# Antibody mutants against ribosomal protein bS6

The target is small ribosomal subunit protein bS6 from Francisella tularensis subsp. tularensis.

Target sequence: MKHYEVVLMIHPDQSDQLDAMLGKYRGIIEEKGGKIHRFEDWGRRQLAYPIEKLHKAHYVLFNIECPTESLEKLQESLRYNDAILRRLVIATKEAITEPSVMMESNEKEVI

Starting antibody Fv, numbered sequentially along each chain: VH: EVTLKESGPALVKPTQTLTLTCTFSGFSLGAWDVKVGWIRQPPGKALEWLANIMPFDNKYYNPSLKNRLTISKDTSKNQVVLTMTNMDPVDTATYYCARVLSGAFDVWGQGTMVTVSS VL: DIQMTQSPSSLSASVGDRVTITCLASEDIYILLAWYQQKPGKAPKLLIYAAKKLQSGVPSRFSGSGSGTDYTLTISSLQPEDFATYYCQQGDRRLKTFGGGTKVEIK

Predicted structure:
């Protein structure tokens, strides 16, 4: 069991599919005893520069604890999902459960 | 079958704090299953969104009202609670709780009428 | 802040008519648009979500279309039970905004 932070940048037209995608990824993380310690939906946010002619993306944050094989399966699933514009996976030392600064304001764009 | 029901006072005096409770049946308030919003409707007027509580205790407020609103959950009672401070006669409305689905509200409570007057 | 301009504010129609209601968003809402029906004294009922997806149990005479800022609800053949007020709603995670409503009345 190792700890990871995962940030996804999702195509803004796919916001309505988010619940289904998250259900799939939750299943992958949890099937071998993994846990999700924090999840945040940052919504559609302005990009600093366009990606594939898009000026916004839908951002989500996960803090997870799972076996290495669960992370590998998750990364494989993300790689073949055309709705995922970018992904960032960082190993962390411990579970993170406290809200990020992105959740302190729901009326301001950040990033 | 999923159902929601609002409860709270029918009458509130100006400046008082309103506390409304949404009680669920047919689903639990687990970390992934809590997706509830509050919407109000003044008599004869349009719907106005107030707040959502989402998975992992993520909270979102109408920016024009956010300093007056607090949303919370009590998983042991299968309840979501909305608190609105400094009530005014213009806040007279029917208040609804509803389940969130894909940015929309797919299951609604029957609503509770709150009148704010002296 | 995303503003929703719904038009018309009211309309009169007969049973069997094709009815079209429009909703304009102040910025791109990326198809996160829902339509509701509300009858007097009742809670709203979801008809359409994600601009065009029909909610379970909603008759197929209701349809949604649009993208970007411009969205439309169509009732292909109006029935007696369809006389009601209709609302659009944009579903951004950080702010939900309803349109002003469209009252559909008997001609």
């Amino acid at each position: 069991m190792k700890h990871y932070e995962v940030v996804l940048m999702i195509h803004p037209d796919q916001s309505d599919q988010l619940d289904a995608m998250l259900g799939k990824y939750r299943g992958i993380i949890e099937e071998k005893g993994g846990k999700i310690h924090r999840f945040e939906d940052w919504g559609r946010r302005q990009l600093a520069y366009p990606i594939e002619k898009l000026h916004k993306a839908h951002y989500v944050l996960f803090n997870i604890e799972c076996p290495t094989e669960s992370l590998e399966k998750l990364q494989e699933s993300l790689r073949y999902n055309d709705a995922i514009l970018r992904r960032l996976v960082i190993a962390t030392k411990e579970a993170i459960t406290e809200p990020s600064v992105m959740m302190e304001s729901n009326e301001k764009e950040v990033i | 079958e999923v159902t929601l029901k609002e409860s709270g006072p029918a009458l509130v005096k100006p400046t008082q704090t309103l506390t409304l409770t949404c009680t669920f049946s047919g689903f639990s308030l687990g970390a992934w299953d809590v997706k509830v919003g509050w919407i109000r409707q003044p008599p004869g007027k349009a719907l106005e969104w107030l707040a959502n509580i989402m998975p992992f205790d993520n909270k979102y407020y109408n920016p024009s009202l956010k300093n007056r609103l607090t949303i919370s959950k009590d998983t042991s009672k299968n309840q979501v609670v909305l608190t609105m401070t400094n009530m005014d006669p213009v806040d007279t409305a029917t208040y609804y709780c509803a389940r969130v689905l894909s940015g929309a509200f797919d299951v609604w409570g029957q609503g509770t009428m709150v009148t704010v007057s002296s | 802040d995303i503003q929703m301009t719904q038009s018309p504010s009211s309309l009169s129609a007969s049973v069997g008519d094709r009815v079209t209601i429009t909703c304009l968003a102040s910025e791109d809402i990326y198809i996160l648009l829902a339509w509701y029906q509300q009858k007097p004294g009742k809670a709203p009922k979801l008809l359409i979500y994600a601009a065009k997806k029909l909610q379970s149990g909603v008759p197929s005479r209701f349809s949604g279309s649009g993208s970007g800022t411009d969205y439309t609800l169509t009732i292909s053949s109006l029935q007696p039970e369809d006389f009601a007020t209709y609302y659009c709603q944009q579903g951004d995670r950080r702010l939900k905004t309803f349109g002003g409503g469209t009252k559909v009345e008997i001609k």

All structures and outcomes here come from comparing computed models, not from measurements.

## Light-chain I29Q

Light-chain I29, in CDR-L1, only grazes target R44. What happens when it becomes glutamine?

Predicted affinity falls sharply, and the mutant cannot be placed reliably on the target. So slight a contact hardly explains this; isoleucine may instead support the loop's shape.

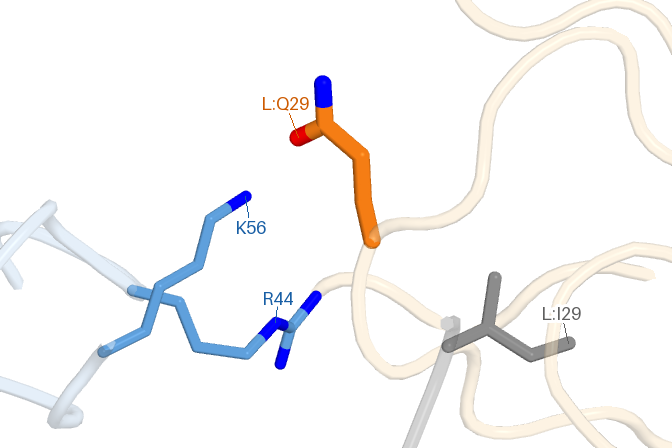
Light-chain I29Q near target R44 and K56, with the old side chain gray, the new one orange and target residues blue. Here and below, any dashes link polar atoms that lie close in one sampled model; only those that persist from model to model count as bonds in the text.

## Heavy-chain Y60S

In CDR-H2, heavy-chain Y60 hydrogen-bonds to the backbone of target D41 and rests against target M103. Can serine stand in?

The mutant is predicted to bind far more weakly, with no dependable binding arrangement. Serine keeps a hydroxyl but probably lacks the reach and packing surface of tyrosine.

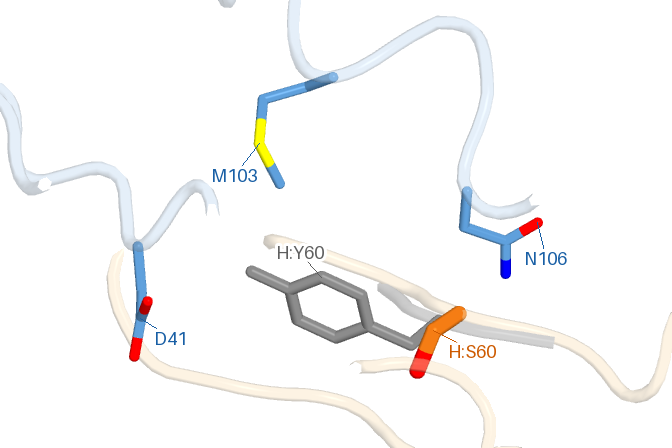
Heavy-chain Y60S, overlaid on the parent's pose, with target D41, M103 and N106.

## Light-chain D92Q

Light-chain D92, in CDR-L3, forms a salt bridge with target R44. How does neutral glutamine fare?

The mutation is predicted to diminish binding. The new contacts are uncertain, but losing the negative charge opposite the arginine is a likely cause.

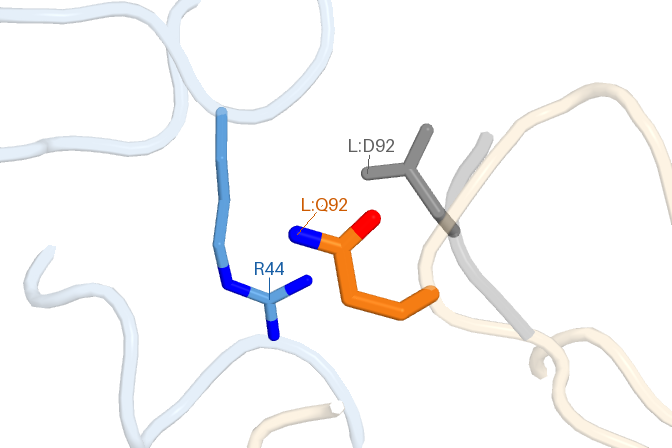
Light-chain D92Q beside target R44.

## Heavy-chain F56I

Heavy-chain F56, in CDR-H2, lies against the hydrophobic target residues I36 and F39. Will isoleucine serve there?

Predicted affinity falls steeply, and no reliable complex emerges. Hydrophobicity alone seems insufficient: a shorter, branched side chain may not cover this patch as a flat ring does.

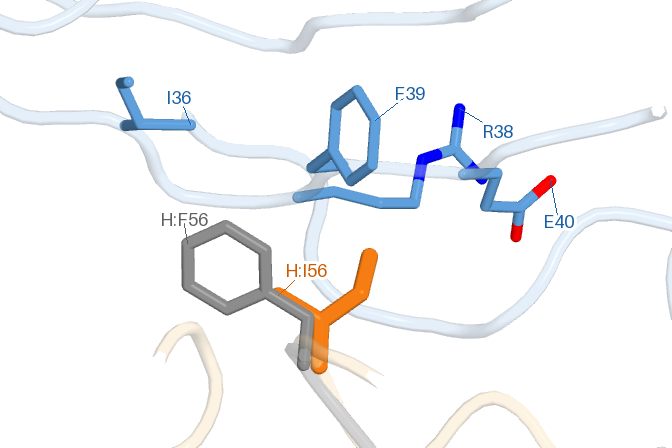
Heavy-chain F56I, overlaid on the parent's pose, with target I36, R38, F39 and E40.

## Heavy-chain F56W

What if tryptophan replaces heavy-chain F56 against target I36 and F39?

This mutant is predicted to bind more weakly, and its placement is uncertain. With isoleucine also losing, the patch appears to prefer phenylalanine's particular size and shape.

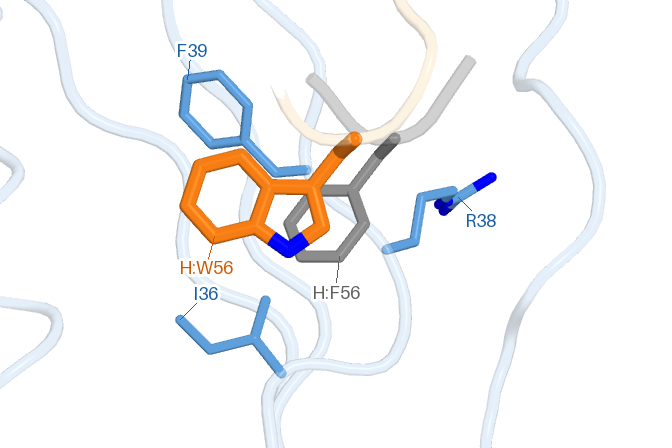
Heavy-chain F56W with target I36, R38 and F39.

## Light-chain I31H

Light-chain I31, in CDR-L1, brushes target D13 and D16. What does histidine do beside these acids?

Predicted affinity rises, and this mutant replaces the starting design as the parent sequence. Histidine only skims target D13, while light-chain R93 gains packing against target H58. The benefit may be indirect, as the local contacts do not explain it.

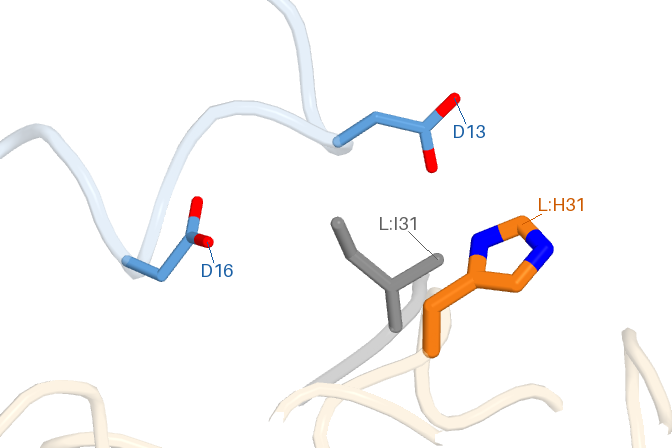
Light-chain I31H near target D13 and D16.

## Light-chain L32Q + R93S

Light-chain L32, in CDR-L1, sits against target S15 and D16. Light-chain R93, in CDR-L3, touches target L18, D41 and H58 and forms salt bridges with D19 and D41. What follows when both become neutral and polar?

The pair is predicted to boost binding and joins the parent sequence. Glutamine keeps leucine's contacts, reaches target R44 and hydrogen-bonds to the side chain and backbone of target D16. Serine hydrogen-bonds to target D41 and H58. These bonds may outweigh the lost salt bridges, though neither mutation can be credited alone.

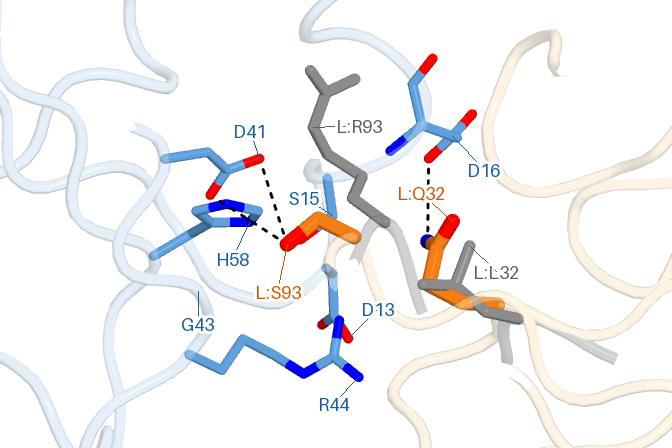
Light-chain L32Q + R93S with target D13, S15, D16, D41, G43, R44 and H58.

## Light-chain R94N

Light-chain R94, in CDR-L3, leans on target W42 but lies near the positive charge of target R45. Is uncharged asparagine a better fit?

Predicted affinity falls, so arginine stays. Asparagine bonds to the backbone of target D41, and the heavy-chain K59 backbone bonds to target N106, but light-chain S93 loses its hydrogen bond to target D41. Losing that bond and arginine's packing may cost more than relieving the repulsion saves.

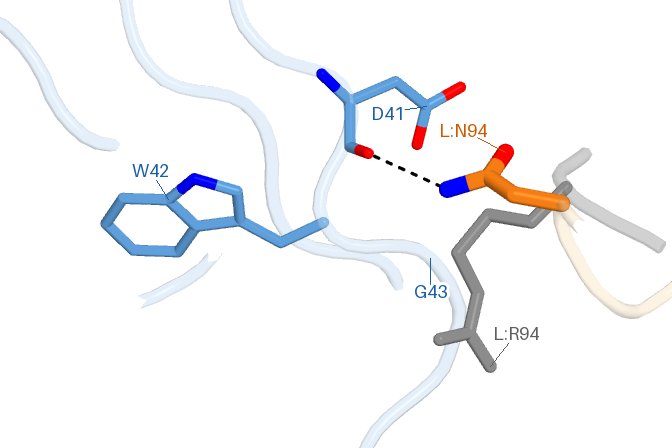
Light-chain R94N with target D41, W42 and G43.

## Light-chain H31I

Light-chain H31 now hydrogen-bonds to target D13. What comes of restoring isoleucine?

The mutant is predicted to bind more tightly and becomes the parent sequence. Isoleucine packs against target D13. Light-chain Q32 and D92 gain hydrogen bonds to the backbones of target D13 and R44, respectively, although some packing is lost elsewhere. The preference at this position has reversed, presumably because light-chain L32Q + R93S altered its surroundings.

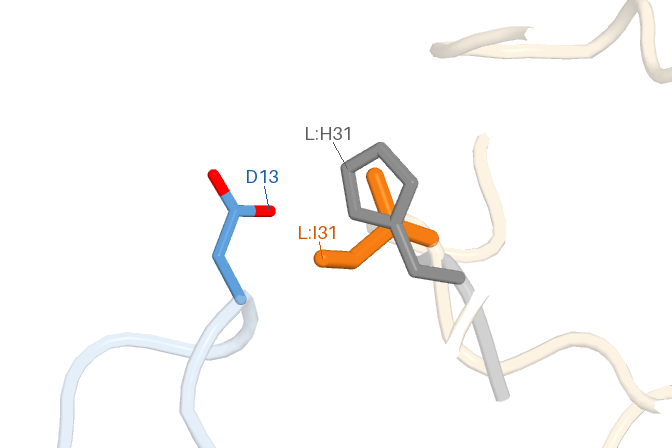
Light-chain H31I beside target D13.

## Heavy-chain Y60H + light-chain I29Y

Heavy-chain Y60 still engages target D41 and M103, and light-chain I29 scarcely meets target R44. How do histidine and tyrosine, respectively, perform?

Together they are predicted to diminish binding greatly, leaving no trustworthy geometry. Both positions were sensitive when changed singly, so either mutation could be responsible.

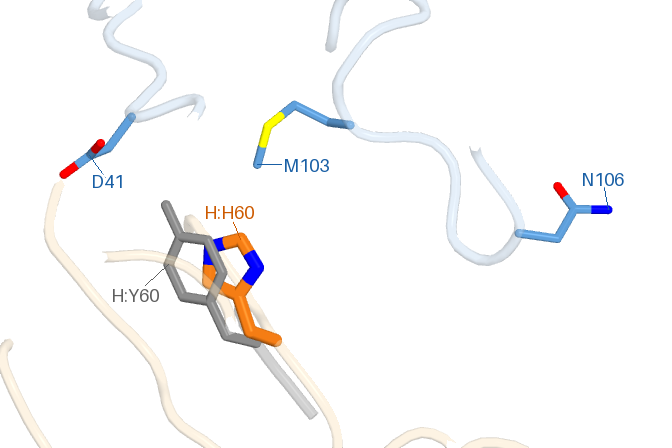
Heavy-chain Y60H with target D41, M103 and N106.

## Heavy-chain K35L

Heavy-chain K35, in CDR-H1, makes a salt bridge with target D19. Can leucine take its place?

Predicted affinity falls a long way, and the antibody's position is unresolved. Leucine cannot pair with the aspartate, which probably leaves that charge poorly compensated.

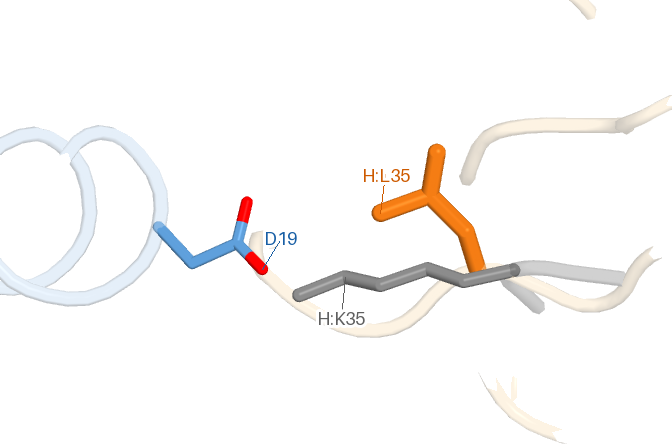
Heavy-chain K35L beside target D19.

## Heavy-chain Y60K

Does long, flexible lysine suit the place where heavy-chain Y60 meets target M103 and the D41 backbone?

The mutant is predicted to bind more weakly. Lysine touches target N106 instead, and light-chain R94 loses a hydrogen bond to the backbone of target W42. The replacements tried suggest that this site needs tyrosine's ring and hydroxyl together.

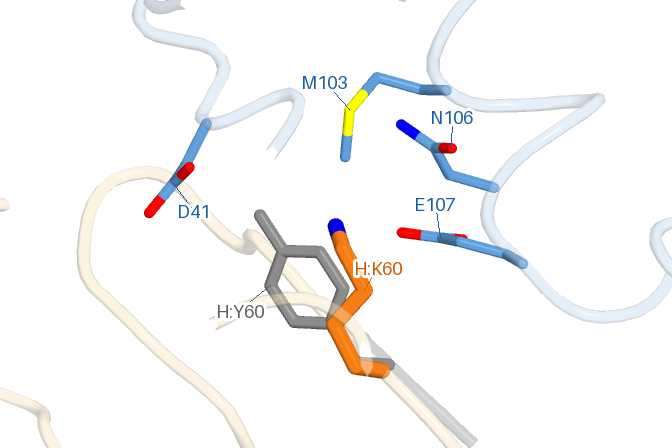
Heavy-chain Y60K with target D41, M103, N106 and E107.

## Heavy-chain N58L

Heavy-chain N58, in CDR-H2, hydrogen-bonds to the backbone of target F39 and D41 and contacts target M103. What does similarly sized leucine do?

It is predicted to diminish binding severely, and no credible complex results. Leucine's side chain cannot hydrogen-bond, so an anchor on this target strand is probably lost.

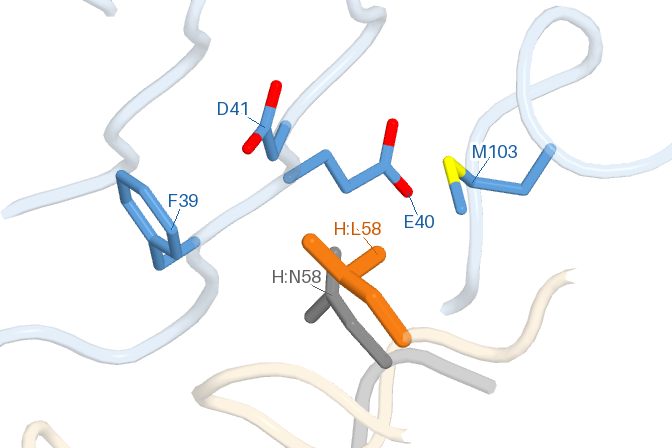
Heavy-chain N58L with target F39, E40, D41 and M103.

## Heavy-chain S102T + light-chain S93F

Heavy-chain S102, in CDR-H3, touches target D16 and bonds to its backbone, while light-chain S93 bonds to target D41. What if both serines grow larger?

Predicted affinity falls sharply. Threonine still touches target D16 but loses that hydrogen bond, and its own backbone bonds to target D19. Phenylalanine spreads over target D41, W42, G43 and H58, while heavy-chain N58 and light-chain D92 lose bonds to the target backbone. Added bulk may displace polar contacts, though the two effects cannot be separated.

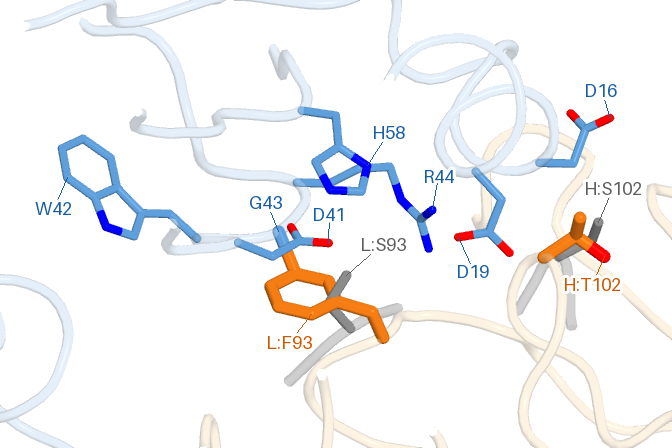
Heavy-chain S102T + light-chain S93F with target D16, D19, D41, W42, G43, R44 and H58.

## Heavy-chain W32E + light-chain I31K

Heavy-chain W32, in CDR-H1, rests on target R26, and light-chain I31 on target D13. What happens when each target residue is offered an opposite charge?

The mutant is predicted to bind much more weakly. Both new side chains hardly reach their partners, and neither forms a salt bridge. Heavy-chain F56 and N58 and light-chain D92 also lose contacts. Lost packing at either site is a plausible cause.

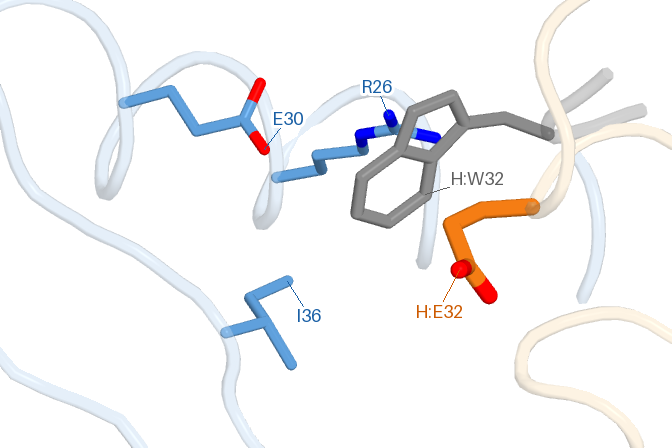
Heavy-chain W32E with target R26, E30 and I36.

## Heavy-chain G103L

Heavy-chain G103, in CDR-H3, has no consistent contact with the target. What does adding a leucine side chain do?

Predicted affinity rises, and the mutation is kept. Leucine settles against target S15, and the light-chain G91 backbone bonds to target R44. Filling unused space probably outweighs the loss of light-chain Q32's bond to the target D16 backbone and light-chain R94's packing against target W42.

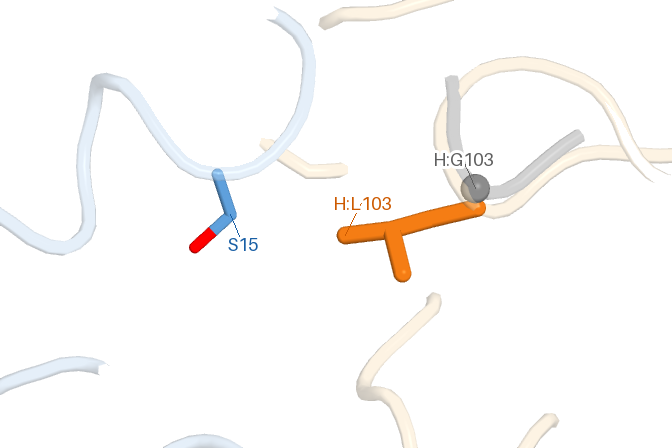
Heavy-chain G103L beside target S15.

## Light-chain L32Q + R93S with heavy-chain G103L

The best design carries these three mutations, with light-chain position 31 back at isoleucine. It is predicted to bind far more tightly than the start, with a confidently modelled interface.

Final sequence: VH: EVTLKESGPALVKPTQTLTLTCTFSGFSLGAWDVKVGWIRQPPGKALEWLANIMPFDNKYYNPSLKNRLTISKDTSKNQVVLTMTNMDPVDTATYYCARVLSLAFDVWGQGTMVTVSS VL: DIQMTQSPSSLSASVGDRVTITCLASEDIYIQLAWYQQKPGKAPKLLIYAAKKLQSGVPSRFSGSGSGTDYTLTISSLQPEDFATYYCQQGDSRLKTFGGGTKVEIK

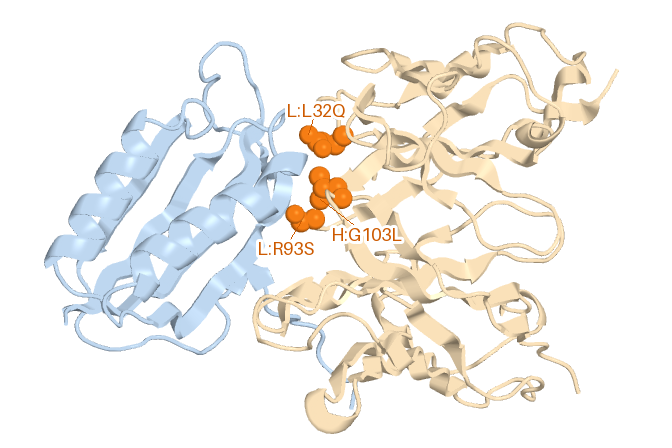
The final complex, with the target pale blue, the antibody pale orange and side chains that differ from the start as orange spheres.

## What bS6 wants from a binder

On the heavy chain, the predictions favor aromatic W32 and F56 over target I36 and F39, positive K35 opposite target D19, and N58 and Y60 hydrogen-bonding to the target strand at F39 and D41. Leucine at heavy-chain 103 adds packing against target S15.

On the light chain, they favor polar Q32 together with small S93, facing target D16 and D41, and in that setting isoleucine at 31. They also favor keeping light-chain I29, acidic D92 beside target R44, and light-chain R94 despite its positive neighbor.

The predictions argue against resizing the aromatic residues, replacing polar anchors with leucine, enlarging both interface serines together, or trading established packing for charges that merely look complementary.